Scientist: The target is a bacterial type II toxin-antitoxin system toxin of the RelE/ParE family: MRIEWSVRSIKDMRRLSPSNREWVIDKIEQYSEDPASLTNQVISLVNSDYLRLRVGNYRVIFSVENGAVAILLILRVRHRRESYD

The starting binder is a nanobody: EVQLVESGGGLVQPGGSLRLSCAASGFTLSDYVMSWVRQAPGKGLEWIGVILFREYTQYNPSLKSLVTISRDNSKNTLYLQMNSLRAEDTATYYCARVGDYYEDDPLSNFDIWGQGTTVTVSS

Computed backbone of the complex, before any changes:
Amino acid sequence: MRIEWSVRSIKDMRRLSPSNREWVIDKIEQYSEDPASLTNQVISLVNSDYLRLRVGNYRVIFSVENGAVAILLILRVRHRRESYD
Amino acid sequence: EVQLVESGGGLVQPGGSLRLSCAASGFTLSDYVMSWVRQAPGKGLEWIGVILFREYTQYNPSLKSLVTISRDNSKNTLYLQMNSLRAEDTATYYCARVGDYYEDDPLSNFDIWGQGTTVTVSS
Repeated sequence: MRIEWSVRSIKDMRRLSPSNREWVIDKIEQYSEDPASLTNQVISLVNSDYLRLRVGNYRVIFSVENGAVAILLILRVRHRRESYD
Repeated sequence: EVQLVESGGGLVQPGGSLRLSCAASGFTLSDYVMSWVRQAPGKGLEWIGVILFREYTQYNPSLKSLVTISRDNSKNTLYLQMNSLRAEDTATYYCARVGDYYEDDPLSNFDIWGQGTTVTVSS
């Protein structure tokens, strides 16, 4: 799949430490190449077409857009503590 | 002092290619999201694209076949490669640093702009 980033997700990623950012990107890239390898880390979000990938303390909100090329659109990257907002 | 300085503009023939440079000083270019924007004479700003972490690039769909954004972190320099240039690509080209406050509009959250470099595509 091709990875695309929303404006909000780009901002989210800048707030991570360099090492955590690299880890999150590694998992996103792993999912884009082989979604089955991370099936246990992904859930569908209720009442939406969005999915959530767990990466340690981080949650990656994304969607998959099908077309001539499948697109993995990264929407948000949140720390689990920030989900209390 | 934080500064961006574009260079490499000039006159080019239709169908030609040109590489623009944007030298950054006062900050480490690889720590930031960087963008290219252009403004044709008498027109508004048009977003070209961004370069992200791990050198991910995203482009204006209307331009993505014509442009490539890259950077050389050892030189603290951003590049815009333009190919198959047309008269409508005549513009002032700016590099810009994306600030900490995003809107969904890709043109709105730049905190540092360069002075621009002018590209003229003419036979």

Where do they meet?

Colleague: At the target's strand from R2 to W5 and its helical residues between V7 and E29. Numbering is sequential along each chain, with no antibody scheme. Every structure and outcome here is a computed view of the interface, not a laboratory measurement.

Scientist: How does R54→F rate as a change to the binder?

Colleague: Very harmful, the prediction says. In CDR2, R54 forms salt bridges with target E22, D26 and E29, hydrogen-bonds to E22's backbone and rests against I25. With phenylalanine, the binder cannot be placed reliably, probably because this acidic patch loses its positive partner.

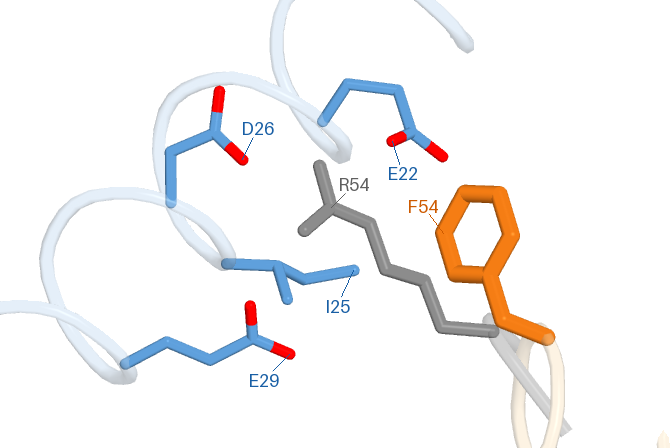
R54→F is laid onto the earlier pose near target E22, I25, D26 and E29, with the old side chain gray, the new orange and target residues blue. In every panel, a dashed line is a polar contact in that particular model; the text follows the consensus of the predictions, so the two can differ.

Scientist: Does the Y32→S variant hold the target more tightly?

Colleague: As modelled, yes, and it becomes the best design so far. Y32, in CDR1, only grazes target R14, and serine makes no stable target contact. The ring seems dispensable, though the contacts don't explain the gain.

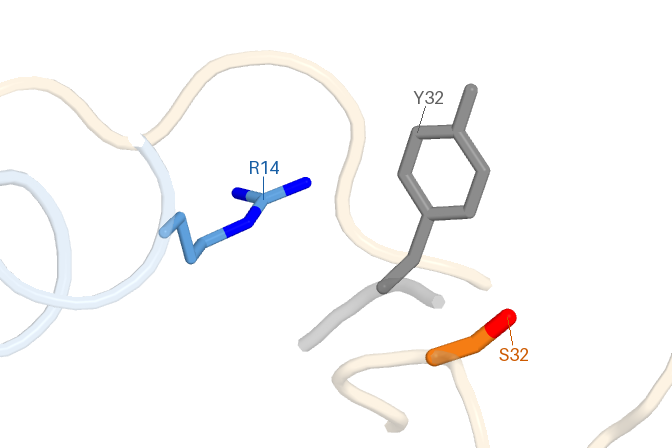
Y32→S is shown beside target R14.

Scientist: With S32 kept, does Y56→L improve or spoil binding?

Colleague: It is predicted to spoil it badly. Y56, in CDR2, lies against target I3, W5 and E29 and hydrogen-bonds to E29. Leucine leaves the binder's position uncertain, plausibly because it offers neither the broad ring nor the hydroxyl.

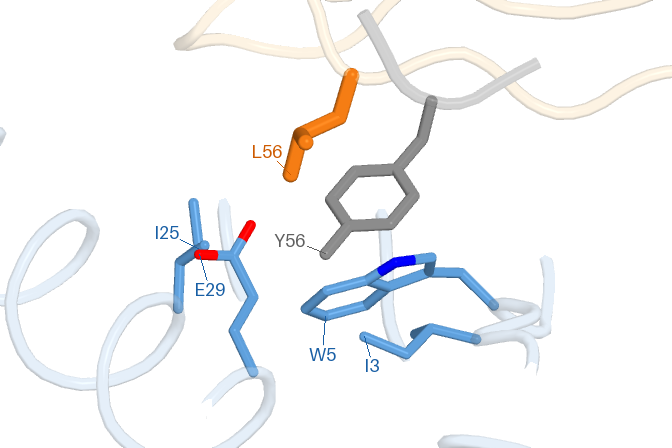
Y56→L is shown with target I3, W5, I25 and E29.

Scientist: How would you rate G99→Y?

Colleague: Very harmful to predicted binding. The backbone of G99, in CDR3, hydrogen-bonds to target R14, whereas the tyrosine variant has no dependable arrangement on the target. Glycine fits tight spaces and unusual backbone bends, and either could matter here.

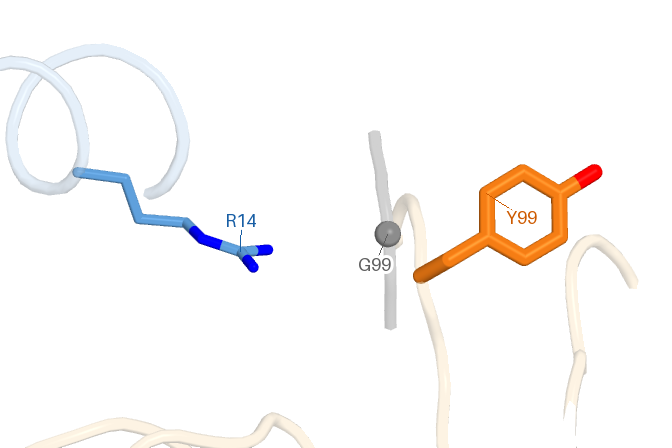
G99→Y is shown beside target R14.

Scientist: Does G99→R give a tighter grip?

Colleague: No, the predicted grip loosens. Arginine keeps the backbone hydrogen bond to target R14, so that contact doesn't explain the drop. Added bulk or the neighboring positive charges might.

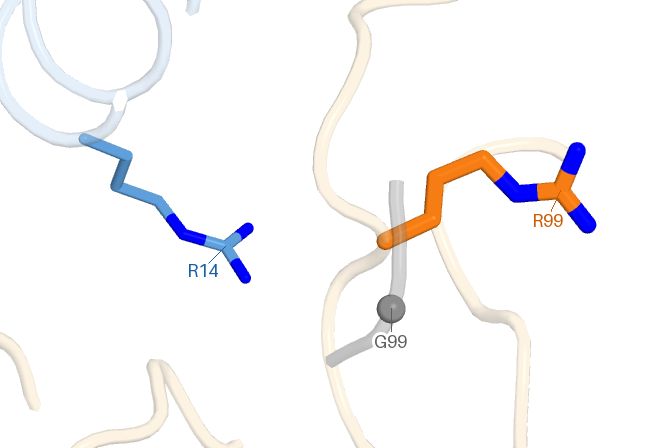
G99→R appears with target R14.

Scientist: Would G99→E help or hurt?

Colleague: It is expected to hurt greatly. Glutamate could in principle pair with target R14, yet where glycine makes its backbone bond, this variant yields no convincing complex. An opposite charge nearby is apparently not enough.

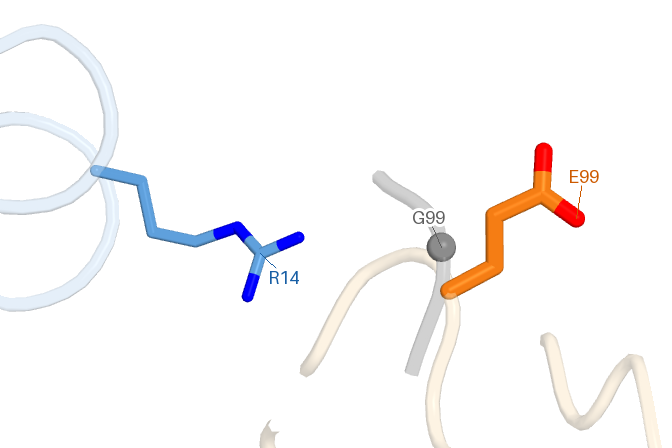
G99→E is drawn next to target R14.

Scientist: What is the verdict on F53→Y?

Colleague: Harmful, as computed. F53, in CDR2, nestles against target W5, M13 and I25. Tyrosine keeps M13 but trades the others for R14 and R21, suggesting that its hydroxyl suits the hydrophobic patch poorly. Binder V33 gains contact with target I10, and binder N109 touches and hydrogen-bonds to target K11, without making up the difference.

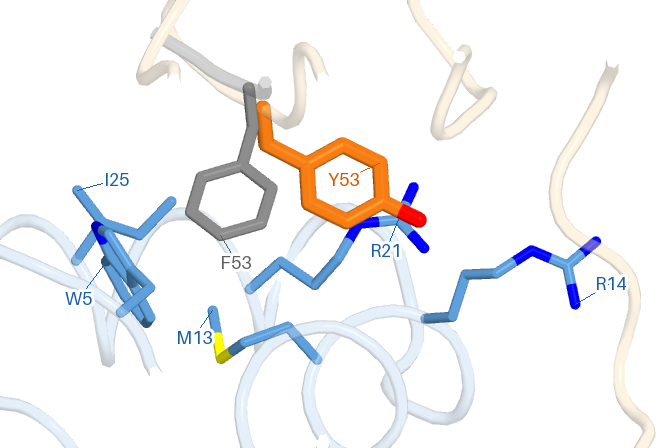
F53→Y is shown among target W5, M13, R14, R21 and I25.

Scientist: Does the Q58→Y variant hold on more firmly?

Colleague: No, its modelled hold weakens. Q58, in CDR2, leans on target W5 and hydrogen-bonds to its backbone. With tyrosine the placement is unreliable. Glutamine's flexible amide probably meets the strand's backbone in a way a rigid ring cannot.

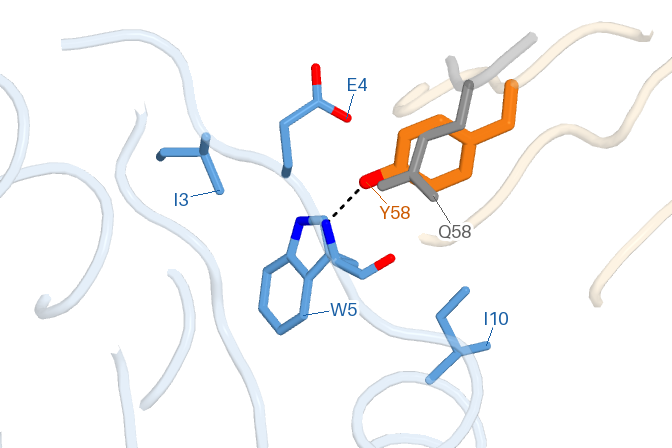
Q58→Y is shown with target I3, E4, W5 and I10.

Scientist: Does G99→W tend to improve binding or spoil it?

Colleague: It spoils predicted binding severely. No trustworthy arrangement emerges, so the fate of the backbone bond to target R14 is unclear. Aromatic, positive and negative replacements all lose to glycine, which points to limited room or a required loop shape.

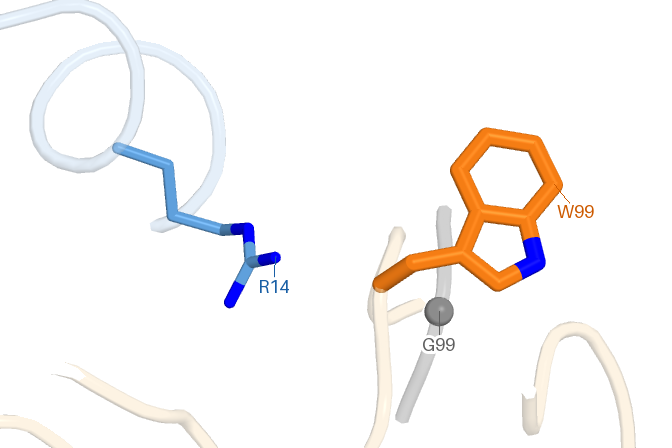
G99→W appears beside target R14.

Scientist: How does E103→D rate?

Colleague: Neutral in the prediction, so glutamate stays. In the best design so far, E103 in CDR3 touches target R8 and forms a salt bridge with it. The shorter aspartate has no lasting target contact, which suggests that bridge contributes little.

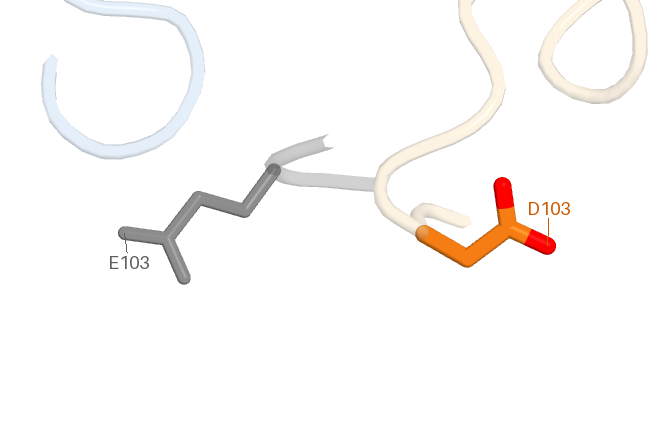
E103→D is shown with the old binder laid onto the new pose and no target residue close enough to draw.

Scientist: Does V33→L tighten the hold?

Colleague: It is predicted to, and L33 joins S32 in the best design so far. At this CDR1 position, both valine and leucine sit against target R14. Leucine may cover the arginine's hydrocarbon stem better, though it has no new partner to account for the gain.

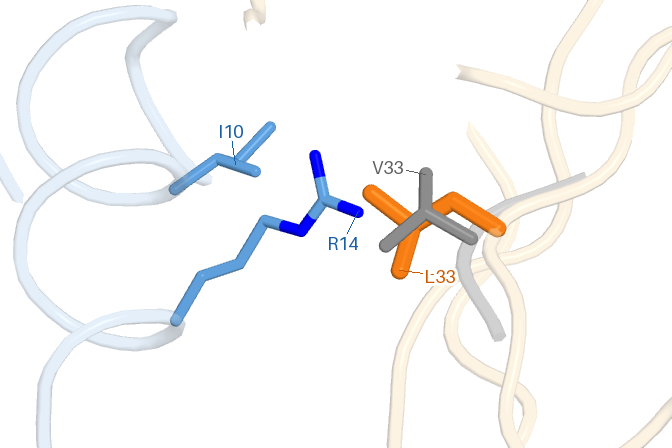
V33→L is shown with target I10 and R14.

Scientist: Does D104→E improve or spoil binding?

Colleague: It improves computed binding and is carried forward. D104, in CDR3, only brushes target V7, while glutamate settles against it. The extra methylene probably supplies reach while preserving the charge.

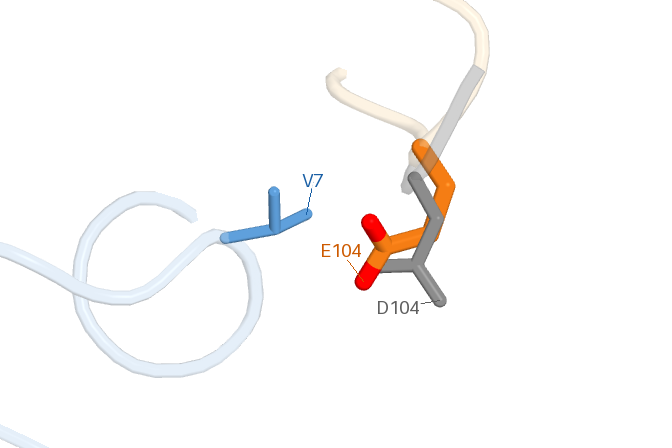
D104→E is drawn beside target V7.

Scientist: Then how would you rate E104→L?

Colleague: Harmful, by the prediction, so E104 stays. Leucine also rests on target V7, and the contacts don't explain the loss. Perhaps the position needs both reach and a charged tip that is comfortable in water.

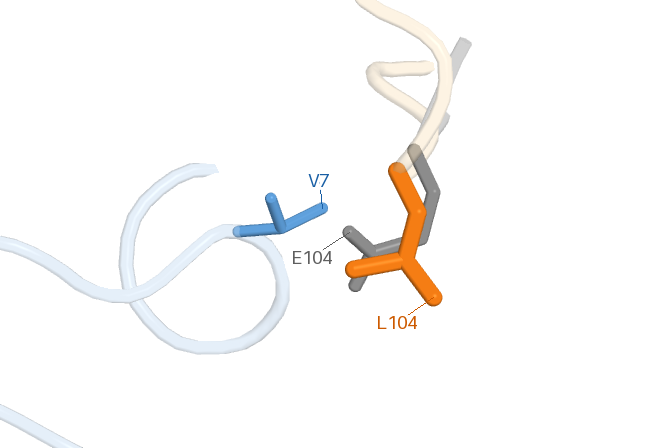
E104→L appears with target V7.

Scientist: Does the V98→E variant grip more tightly?

Colleague: No, its expected grip is far looser. V98, in CDR3, hardly reaches target R14, yet with glutamate the binder finds no reliable position. Valine may support the loop's own structure, where a charge would be hard to accommodate.

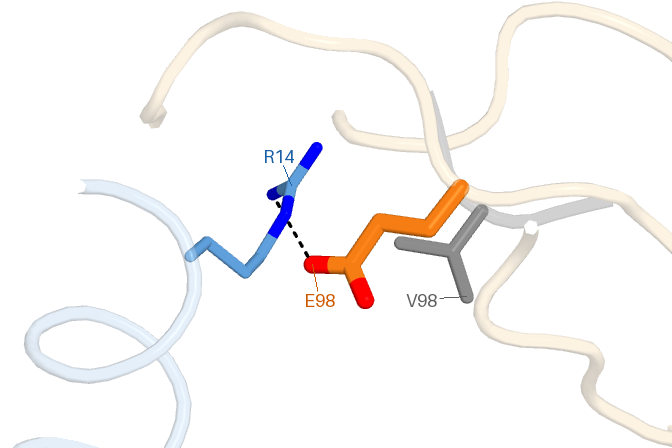
V98→E is shown beside target R14.

Scientist: Would F53→L help or hurt?

Colleague: It is predicted to hurt badly. Phenylalanine's fit against target W5, M13 and I25 gives way to an uncertain complex. Leucine is hydrophobic too, so the ring's size and flatness probably matter.

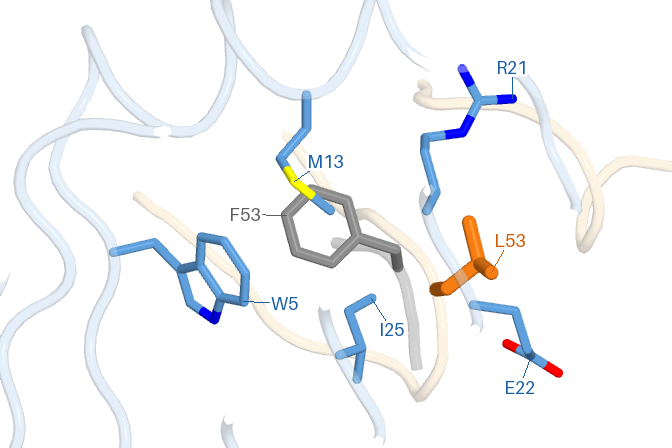
F53→L is shown among target W5, M13, R21, E22 and I25.

Scientist: What is the verdict on Y101→S?

Colleague: Harmful, as modelled. Y101, in CDR3, only skims target R14, and serine has no steady partner, but neighboring contacts shift. Binder Y102 leaves target V7 and I10 for R15, binder P106 moves against target V7 and K11, and binder E103 loses the salt bridge it makes to target K11 in the best design so far. The ring may therefore hold the loop in position.

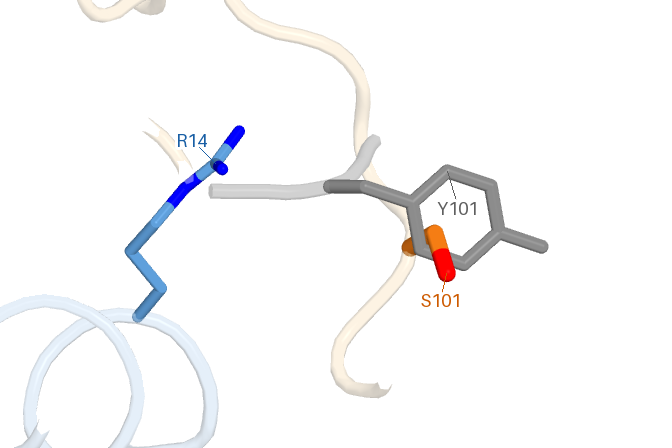
Y101→S is drawn with target R14.

Scientist: Does F53→S hold the target more tightly?

Colleague: No, the predicted hold is much weaker. The binder has no credible placement, probably because small, polar serine cannot cover target W5, M13 and I25 as phenylalanine does.

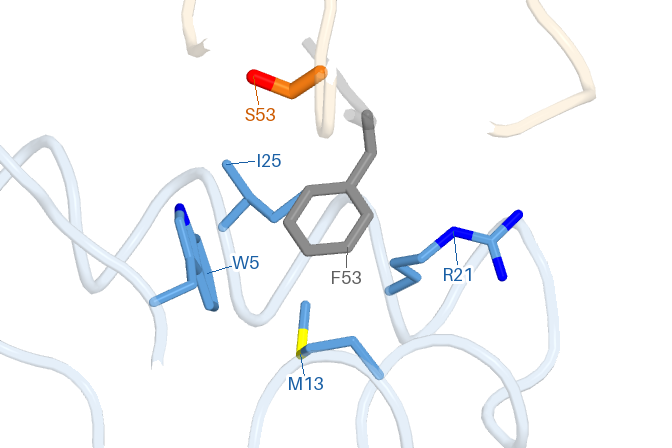
F53→S is laid onto the earlier pose near target W5, M13, R21 and I25.

Scientist: Which design is best overall?

Colleague: Y32→S + V33→L + D104→E, which is predicted to be far better than the start, with moderate confidence in its interface. Its sequence is: EVQLVESGGGLVQPGGSLRLSCAASGFTLSDSLMSWVRQAPGKGLEWIGVILFREYTQYNPSLKSLVTISRDNSKNTLYLQMNSLRAEDTATYYCARVGDYYEEDPLSNFDIWGQGTTVTVSS

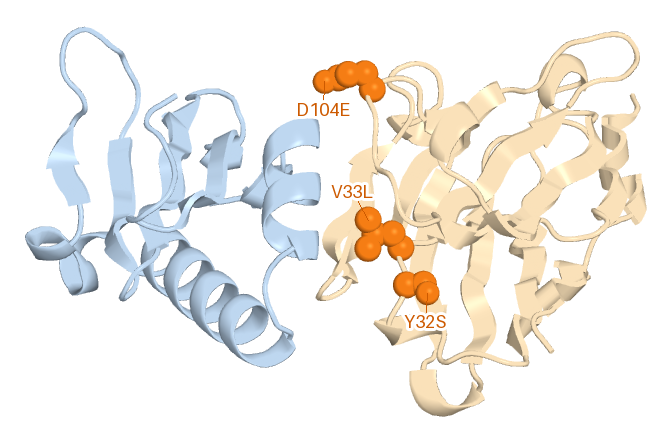
The whole final complex shows the target in pale blue, the binder in pale orange and the side chains that differ from the start as orange spheres.

Scientist: So what does this target want from a binder?

Colleague: The predictions favor an interface built on CDR2. Binder R54 brings positive charge to target E22, D26 and E29, and binder F53 lays a plain aromatic ring on target W5, M13 and I25. Binder Y56 offers a ring to target I3 and W5 and a hydrogen bond to E29, while binder Q58 bonds to the backbone of target W5. Binder L52 and Y102 both cover target I10, though no trial tests them.

Around that core, the predictions favor a binder with small serine at 32, leucine at 33 against target R14, and glutamate at 104 reaching target V7. Position 103 accepts either acidic residue. They argue against giving G99 a side chain, swapping F53 even for a close relative, or trading the polar contacts at 54, 56 and 58 for the rings or leucine tried. They also favor keeping V98 and Y101, which hardly meet the target but may shape the loop that does.